Client: The target is a fibronectin type-III domain-containing protein from Salmonidae, possibly just one domain of it.

Target sequence: MFPLFLPDPSRLRNMHCFPKSSSSISCSWTFPDSQWDSYTVEVRQQDSWELVYALRLARDSTLLNLENLQPHRRYSVAVRVASAGLSSPAVEENVVTMIDRE

Starting binder: SENEPLSPEEEAAGRRMLRDIVAGMGPEELLLDIEMTEELAESIRNDPSISERVKRFNRGMIRYYEEKYEEARRRNQ

Computed backbone of the complex, before any changes:
């Protein structure tokens, strides 16, 4: 049954993540093309699939700085747009934190 | 690890992360974020696949948002 026939929000555009340090990652994006209310974020360590962060961000967010990550570890940052109880497909970026030292 | 107390450096980094999230929010945005974060926290409260560290961070986020909301409200008095 389709309760309201509202379309799911469009996924994020121009999402990009990069390592800032051995313990931090920065991600940015531009606003969705559709109506939106907020974002949900899940950050997982890729090898173990351990959830590291579960966050909700306000509608005007376009930047997320993640801290307290482990060095030289691959993380998945997945962001969904949320609107009116519906969620977009996730946009997922994989990024590896820097090593502690060279 | 997940259940160990954070070092002072880790605490500072966590607060810096939260500060960046709330940067530029006024009282109305903060109240919405509190409500949204409370909904998330409730949805994961009894989920055994979610670590205590994640649950604790979200509770800390709510407290941080409330602190900033109170600061913003007092400035308008």
């Amino acid at each position: 049954m389709f309760p309201l026939f509202l379309p799911d929000p469009s996924r994020l555009r121009n999402m990009h993540c990069f390592p800032k340090s051995s313990s931090s990652i920065s991600c940015s994006w531009t606003f969705p093309d559709s109506q939106w209310d907020s974002y949900t974020v899940e950050v997982r360590q890729q090898d173990s699939w351990e959830l590291v962060y579960a966050l909700r961000l306000a509608r005007d967010s376009t930047l997320l700085n993640l801290e307290n990550l482990q060095p030289h570890r691959r993380y998945s940052v997945a962001v969904r747009v949320a609107s009116a109880g519906l969620s977009s497909p996730a946009v997922e970026e994989n990024v590896v934190t820097m090593i502690d030292r060279e | 690890s997940e259940n160990e107390p954070l070092s002072p450096e880790e605490e500072a980094a966590g607060r810096r992360m939260l500060r960046d999230i709330v940067a530029g929010m006024g009282p109305e945005e903060l109240l919405l974020d509190i409500e949204m974060t409370e909904e998330l926290a409730e949805s994961i409260r009894n989920d055994p696949s979610i670590s205590e560290r994640v649950k604790r961070f979200n509770r800390g986020m709510i407290r941080y948002y409330e602190e900033k909301y109170e600061e913003a409200r007092r400035r308008n008095q």

Consultant: All structures and changes in binding here are computed, and no measurement has confirmed them.

Client: The first candidate mutates the binder's first helix with Ala13Leu and Gly14Tyr. Ala13 rests against the target's Glu67, and Gly14 grazes its Asn68. What happens?

Consultant: The modelled interface deteriorates sharply, and no reliable pose emerges. Larger side chains may not fit beside this target loop, though either mutation could be responsible.

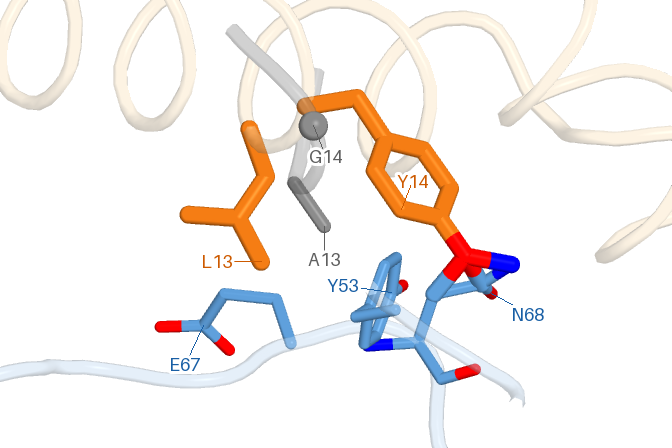
Ala13Leu and Gly14Tyr near the target's Tyr53, Glu67 and Asn68, with old side chains gray, new ones orange and target residues blue. In every panel, a dashed line is a polar contact in that particular model; the text counts only contacts that most of the models share.

Client: What about Glu2Leu with Met61Pro? Glu2, in a loop, has no lasting target contact, while Met61, in the third helix, brushes the target's Leu55.

Consultant: This candidate falls far behind in the prediction, with no dependable placement. Proline disrupts helical hydrogen bonding, making it the likelier cause.

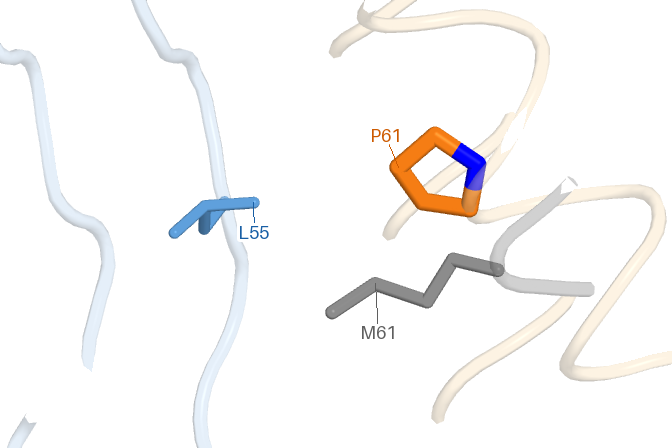
Met61Pro beside the target's Leu55.

Client: Next come Leu40Phe and Glu66Lys. Leu40, in the second helix, leans on the target's Leu55; Glu66, in the third, has no regular partner on the target.

Consultant: The pair is predicted to bind more tightly and becomes the best design so far. Phe40 spreads over the target's Ala54, Leu55 and Arg56, while Lys66 stays clear. The binder's Val54 also reaches the target's Ala54, although its Met17 leaves Leu55. Broader coverage of the strand plausibly helps, but neither mutation is isolated.

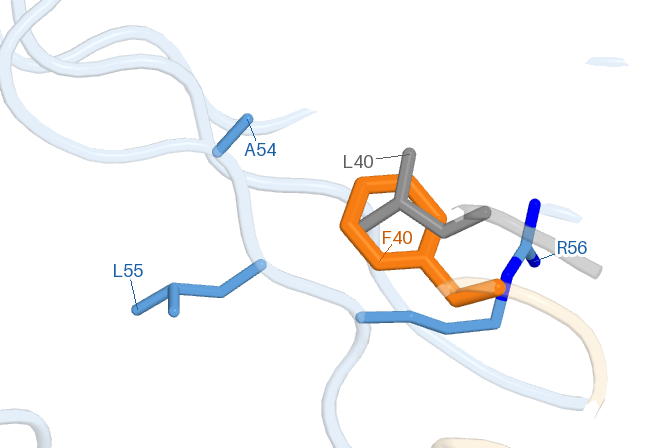
Leu40Phe against the target's Ala54, Leu55 and Arg56.

Client: Now add Arg16Lys and Met17Leu in the first helix. Arg16 forms a salt bridge with the target's Glu67, and Met17 nestles against its Tyr53, Leu66 and Glu67.

Consultant: The predicted effect is strongly negative. Lys16 touches Glu67 without the salt bridge, and Leu17 trades methionine's partners for the target's Leu55. The binder also lets go of the target's Asn68 and Leu64, suggesting that this helix sits less well.

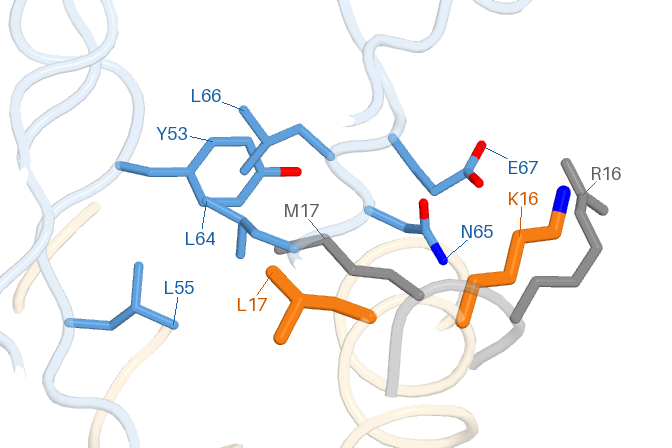
Met17Leu and Arg16Lys near the target's Tyr53, Leu55, Leu66 and Glu67.

Client: How does Phe40Trp fare, given that Phe40 covers the target's Ala54, Leu55 and Arg56?

Consultant: It underperforms in silico, so Phe40 stays. The pose shifts, placing Trp40 on the target's Leu51, Tyr53 and Ala54. The binder's Asp33 gains a salt bridge to the target's Arg56, but the polar links to its Glu67 and Asn65 break. The larger ring probably cannot fit the original arrangement.

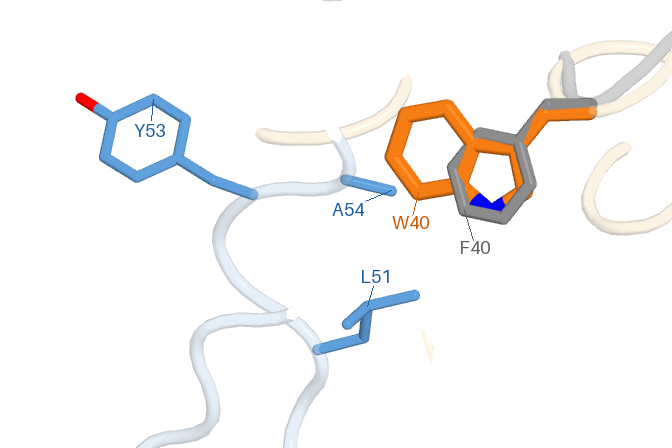
Phe40Trp by the target's Leu51, Tyr53 and Ala54, with the old binder laid onto the new pose.

Client: And Met17Val, replacing the methionine that lies against the target's Tyr53, Leu66 and Glu67?

Consultant: It is predicted to bind much more weakly, and no convincing pose is found. Valine is short, branched and less suited to helices, so it probably cannot match methionine's reach.

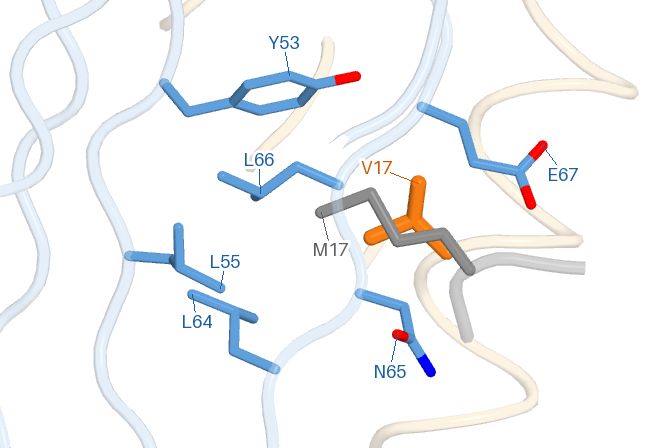
Met17Val near the target's Tyr53, Leu66 and Glu67.

Client: Consider Met17Gln with Glu29Leu. Met17 has those same partners, and Glu29, in the second helix, sits near the target's like-charged Asp60.

Consultant: The candidate comes out far behind in the prediction, with its placement uncertain. Glutamine has roughly methionine's length, but its polar tip may suit this greasy patch poorly. Any benefit or harm from removing Glu29's charge cannot be separated out.

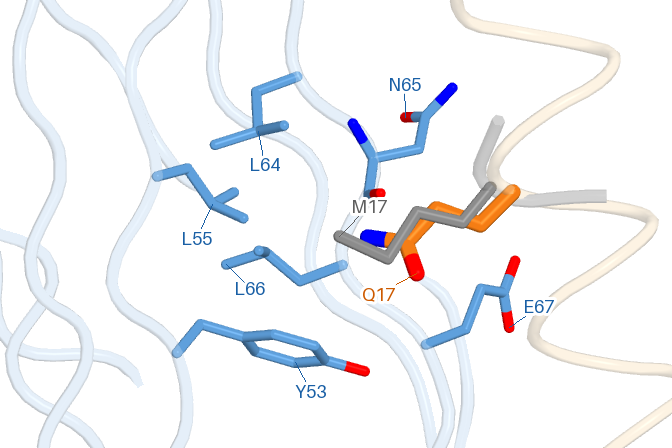
Met17Gln near the target's Tyr53, Leu66 and Glu67, with the variant laid onto the earlier design's pose.

Client: What does Met17Leu do alone to that spot by the target's Tyr53, Leu66 and Glu67?

Consultant: The modelled interface deteriorates severely. Leu17 again settles on the target's Leu55, and contacts with its Asn68 and Leu64 vanish. This mutation is therefore enough for a large loss without Arg16Lys. The site appears to need methionine's long, flexible shape as well as its hydrophobicity.

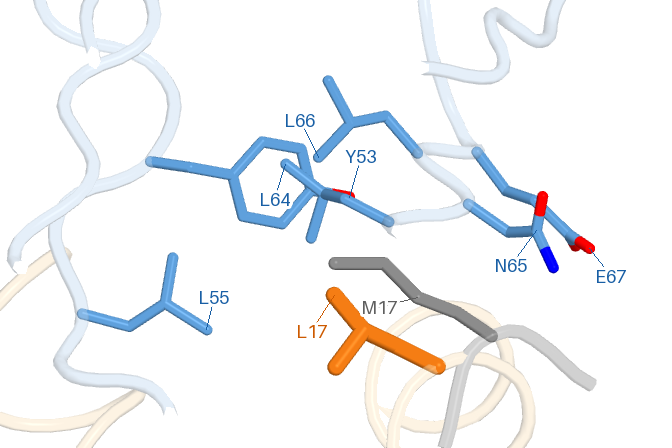
Met17Leu near the target's Tyr53, Leu55, Leu66 and Glu67.

Client: Take Ala13Leu with Phe57Ile. Ala13 meets the target's Glu67, and Phe57, in the third helix, lies on its Tyr53 and Leu55.

Consultant: Together they underperform badly in silico. Leu13 reaches the target's Tyr53, Glu67 and Asn68, while Ile57 keeps only Tyr53. The binder's Glu10 loses its hydrogen bond to Asn68, and its Ile21 leaves the target's Leu64. Crowding at position 13, loss of the aromatic ring, or both could explain it.

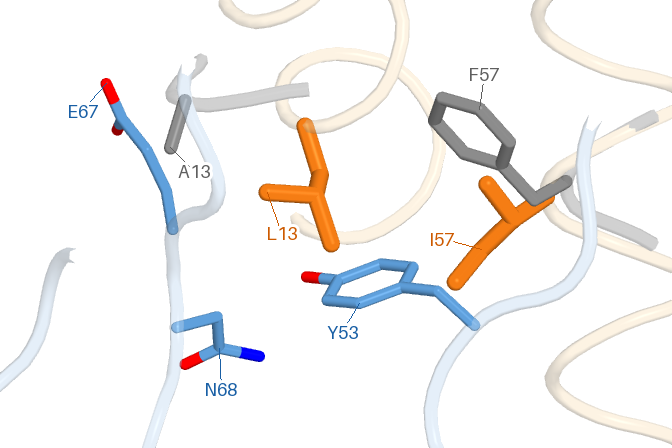
Ala13Leu and Phe57Ile by the target's Tyr53, Glu67 and Asn68, with the old binder laid onto the new pose.

Client: What about Met25Glu? This loop methionine only skims the target's Asp60.

Consultant: The predicted effect is positive, making this the best design so far. Glu25 holds no lasting target contact. Elsewhere, the binder's Ala13 takes over from Glu10 at the target's Asn68, and Met61 replaces Phe57 on the target's Leu55. These contacts do not clearly explain the gain, though a polar residue may suit an exposed loop.

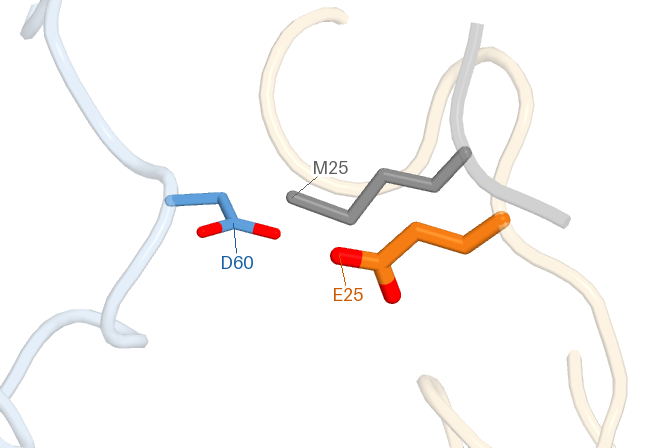
Met25Glu near the target's Asp60.

Client: On that design, try Arg16Lys and Arg53Gln. Arg16 pairs with the target's Glu67. Arg53, in the third helix, touches the target's Val52 and hydrogen-bonds to its backbone.

Consultant: The prediction is essentially unchanged, and both arginines stay. Lys16 keeps the salt bridge this time, while Gln53 loses hold of Val52. Either positive residue seems workable at 16, and the Val52 contact looks dispensable, unless opposing effects cancel.

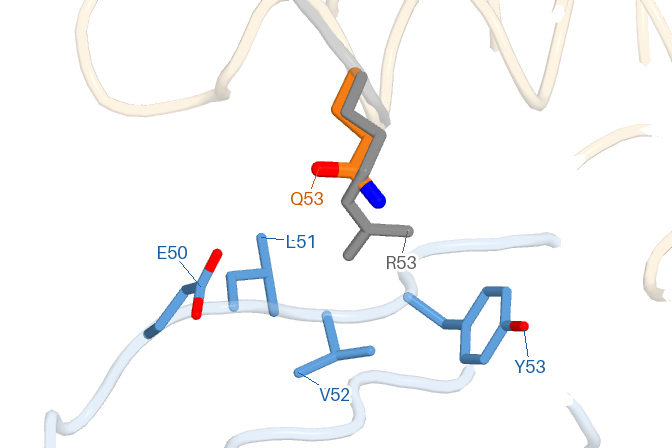
Arg53Gln near the target's Glu50, Leu51, Val52 and Tyr53.

Client: And Ala13Val with Phe57Asp? Ala13 now sits against the target's Asn68, and Phe57 against its Tyr53.

Consultant: Much weaker binding is predicted. Val13 merely grazes Tyr53, and Asp57 hardly reaches it or the target's Val52. A short, charged side chain is probably a poor substitute for ring packing, although valine may contribute too.

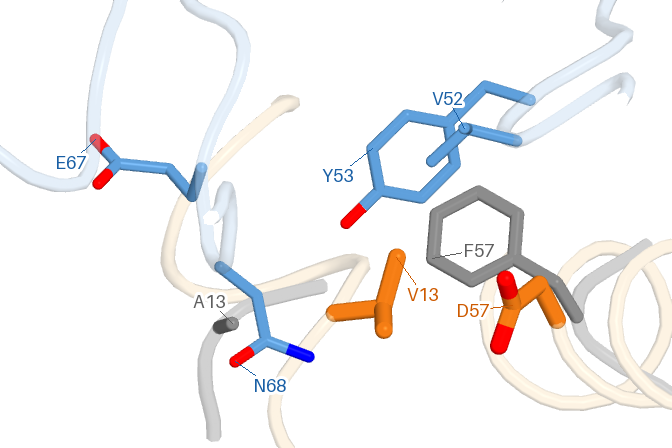
Ala13Val and Phe57Asp near the target's Val52, Tyr53, Glu67 and Asn68.

Client: How about Gly24Asn, at a loop position that makes no consistent target contact?

Consultant: It comes out about level in the prediction and is not kept. Asn24 also stays off the target, which may explain the tolerance, although the binder's Ile21 slips off the target's Leu57.

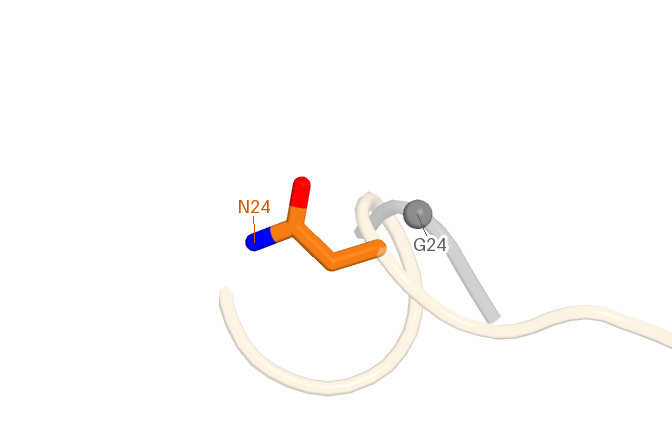
Gly24Asn, with no target residue close enough to draw.

Client: Another candidate combines Glu10Asn and Met36Ile. Glu10, in the first helix, now just brushes the target's Asn68. Met36, in the second, lies along its Arg56, Leu57 and Ala58.

Consultant: The modelled interface deteriorates greatly, leaving no trustworthy pose. I suspect that branched isoleucine cannot follow the surface as methionine does, but the asparagine could share the blame.

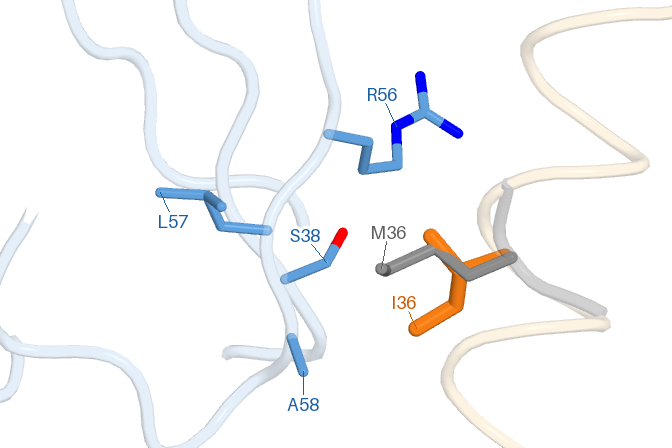
Met36Ile near the target's Ser38, Arg56, Leu57 and Ala58, with the variant laid onto the earlier design's pose.

Client: What follows from Leu31Ala? Leu31 is in the second helix, with no persistent target contact.

Consultant: The predicted effect is neutral, so leucine stays. Ala31 does not engage the target either, suggesting that this side chain matters little to the interface.

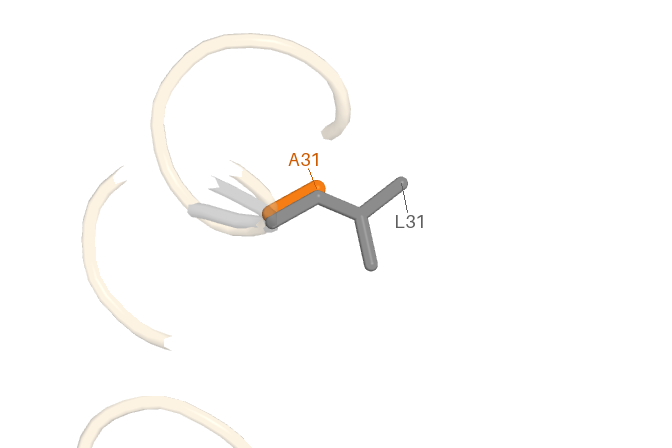
Leu31Ala, with no target residue close enough to draw.

Client: And Asp33Ser with Glu52Leu? Asp33, in the second helix, lightly touches the target's Ala58; Glu52, in the third, has no stable contact.

Consultant: This candidate outperforms the best design so far in silico, and both mutations are kept. Ser33 still only grazes Ala58, and Leu52 stays off the target, so contacts do not explain the gain. Shedding negative charge might help, but that is conjecture.

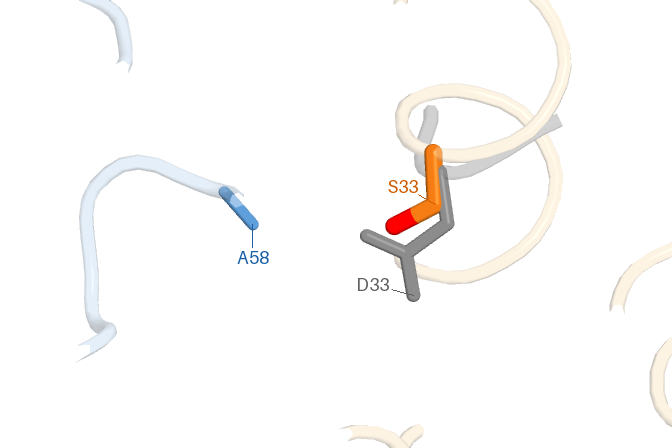
Asp33Ser beside the target's Ala58.

Client: Which design is best overall?

Consultant: That one, carrying Met25Glu, Asp33Ser, Leu40Phe, Glu52Leu and Glu66Lys. It is predicted to bind far more tightly than the starting binder, with a confidently modelled interface.

Final sequence: SENEPLSPEEEAAGRRMLRDIVAGEGPEELLLSIEMTEEFAESIRNDPSISLRVKRFNRGMIRYYKEKYEEARRRNQ

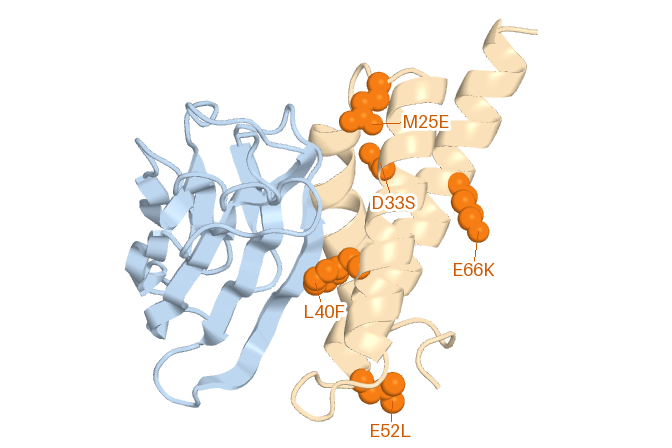
The whole final complex, with the target pale blue, the binder pale orange and side chains that differ from the start as orange spheres.

Client: So what does this target want from a binder?

Consultant: The predictions favor hydrophobic coverage of the target's Tyr53 to Ala58 stretch and its Leu66. The clearest requirement is methionine at binder position 17, where even leucine fares badly. Phenylalanine suits position 40, while tryptophan shifts the pose. Met36, Phe57 and a small Ala13 look worth keeping, though their replacements all come paired with other mutations. The binder's Ile21, Val54 and Met61 complete the packing.

For polar contacts, the favored design has a positive residue at 16 facing the target's Glu67, with Asp20 and Asn58 hydrogen-bonding to the target's Asn65 and Ala54 backbone, respectively. The predictions argue against branched replacements for Met17 and, less firmly, against bulk at 13 and 14, charge at 57 and proline in the third helix. Peripheral binder positions such as 25, 33 and 52 offer room for predicted gains without new contacts of their own.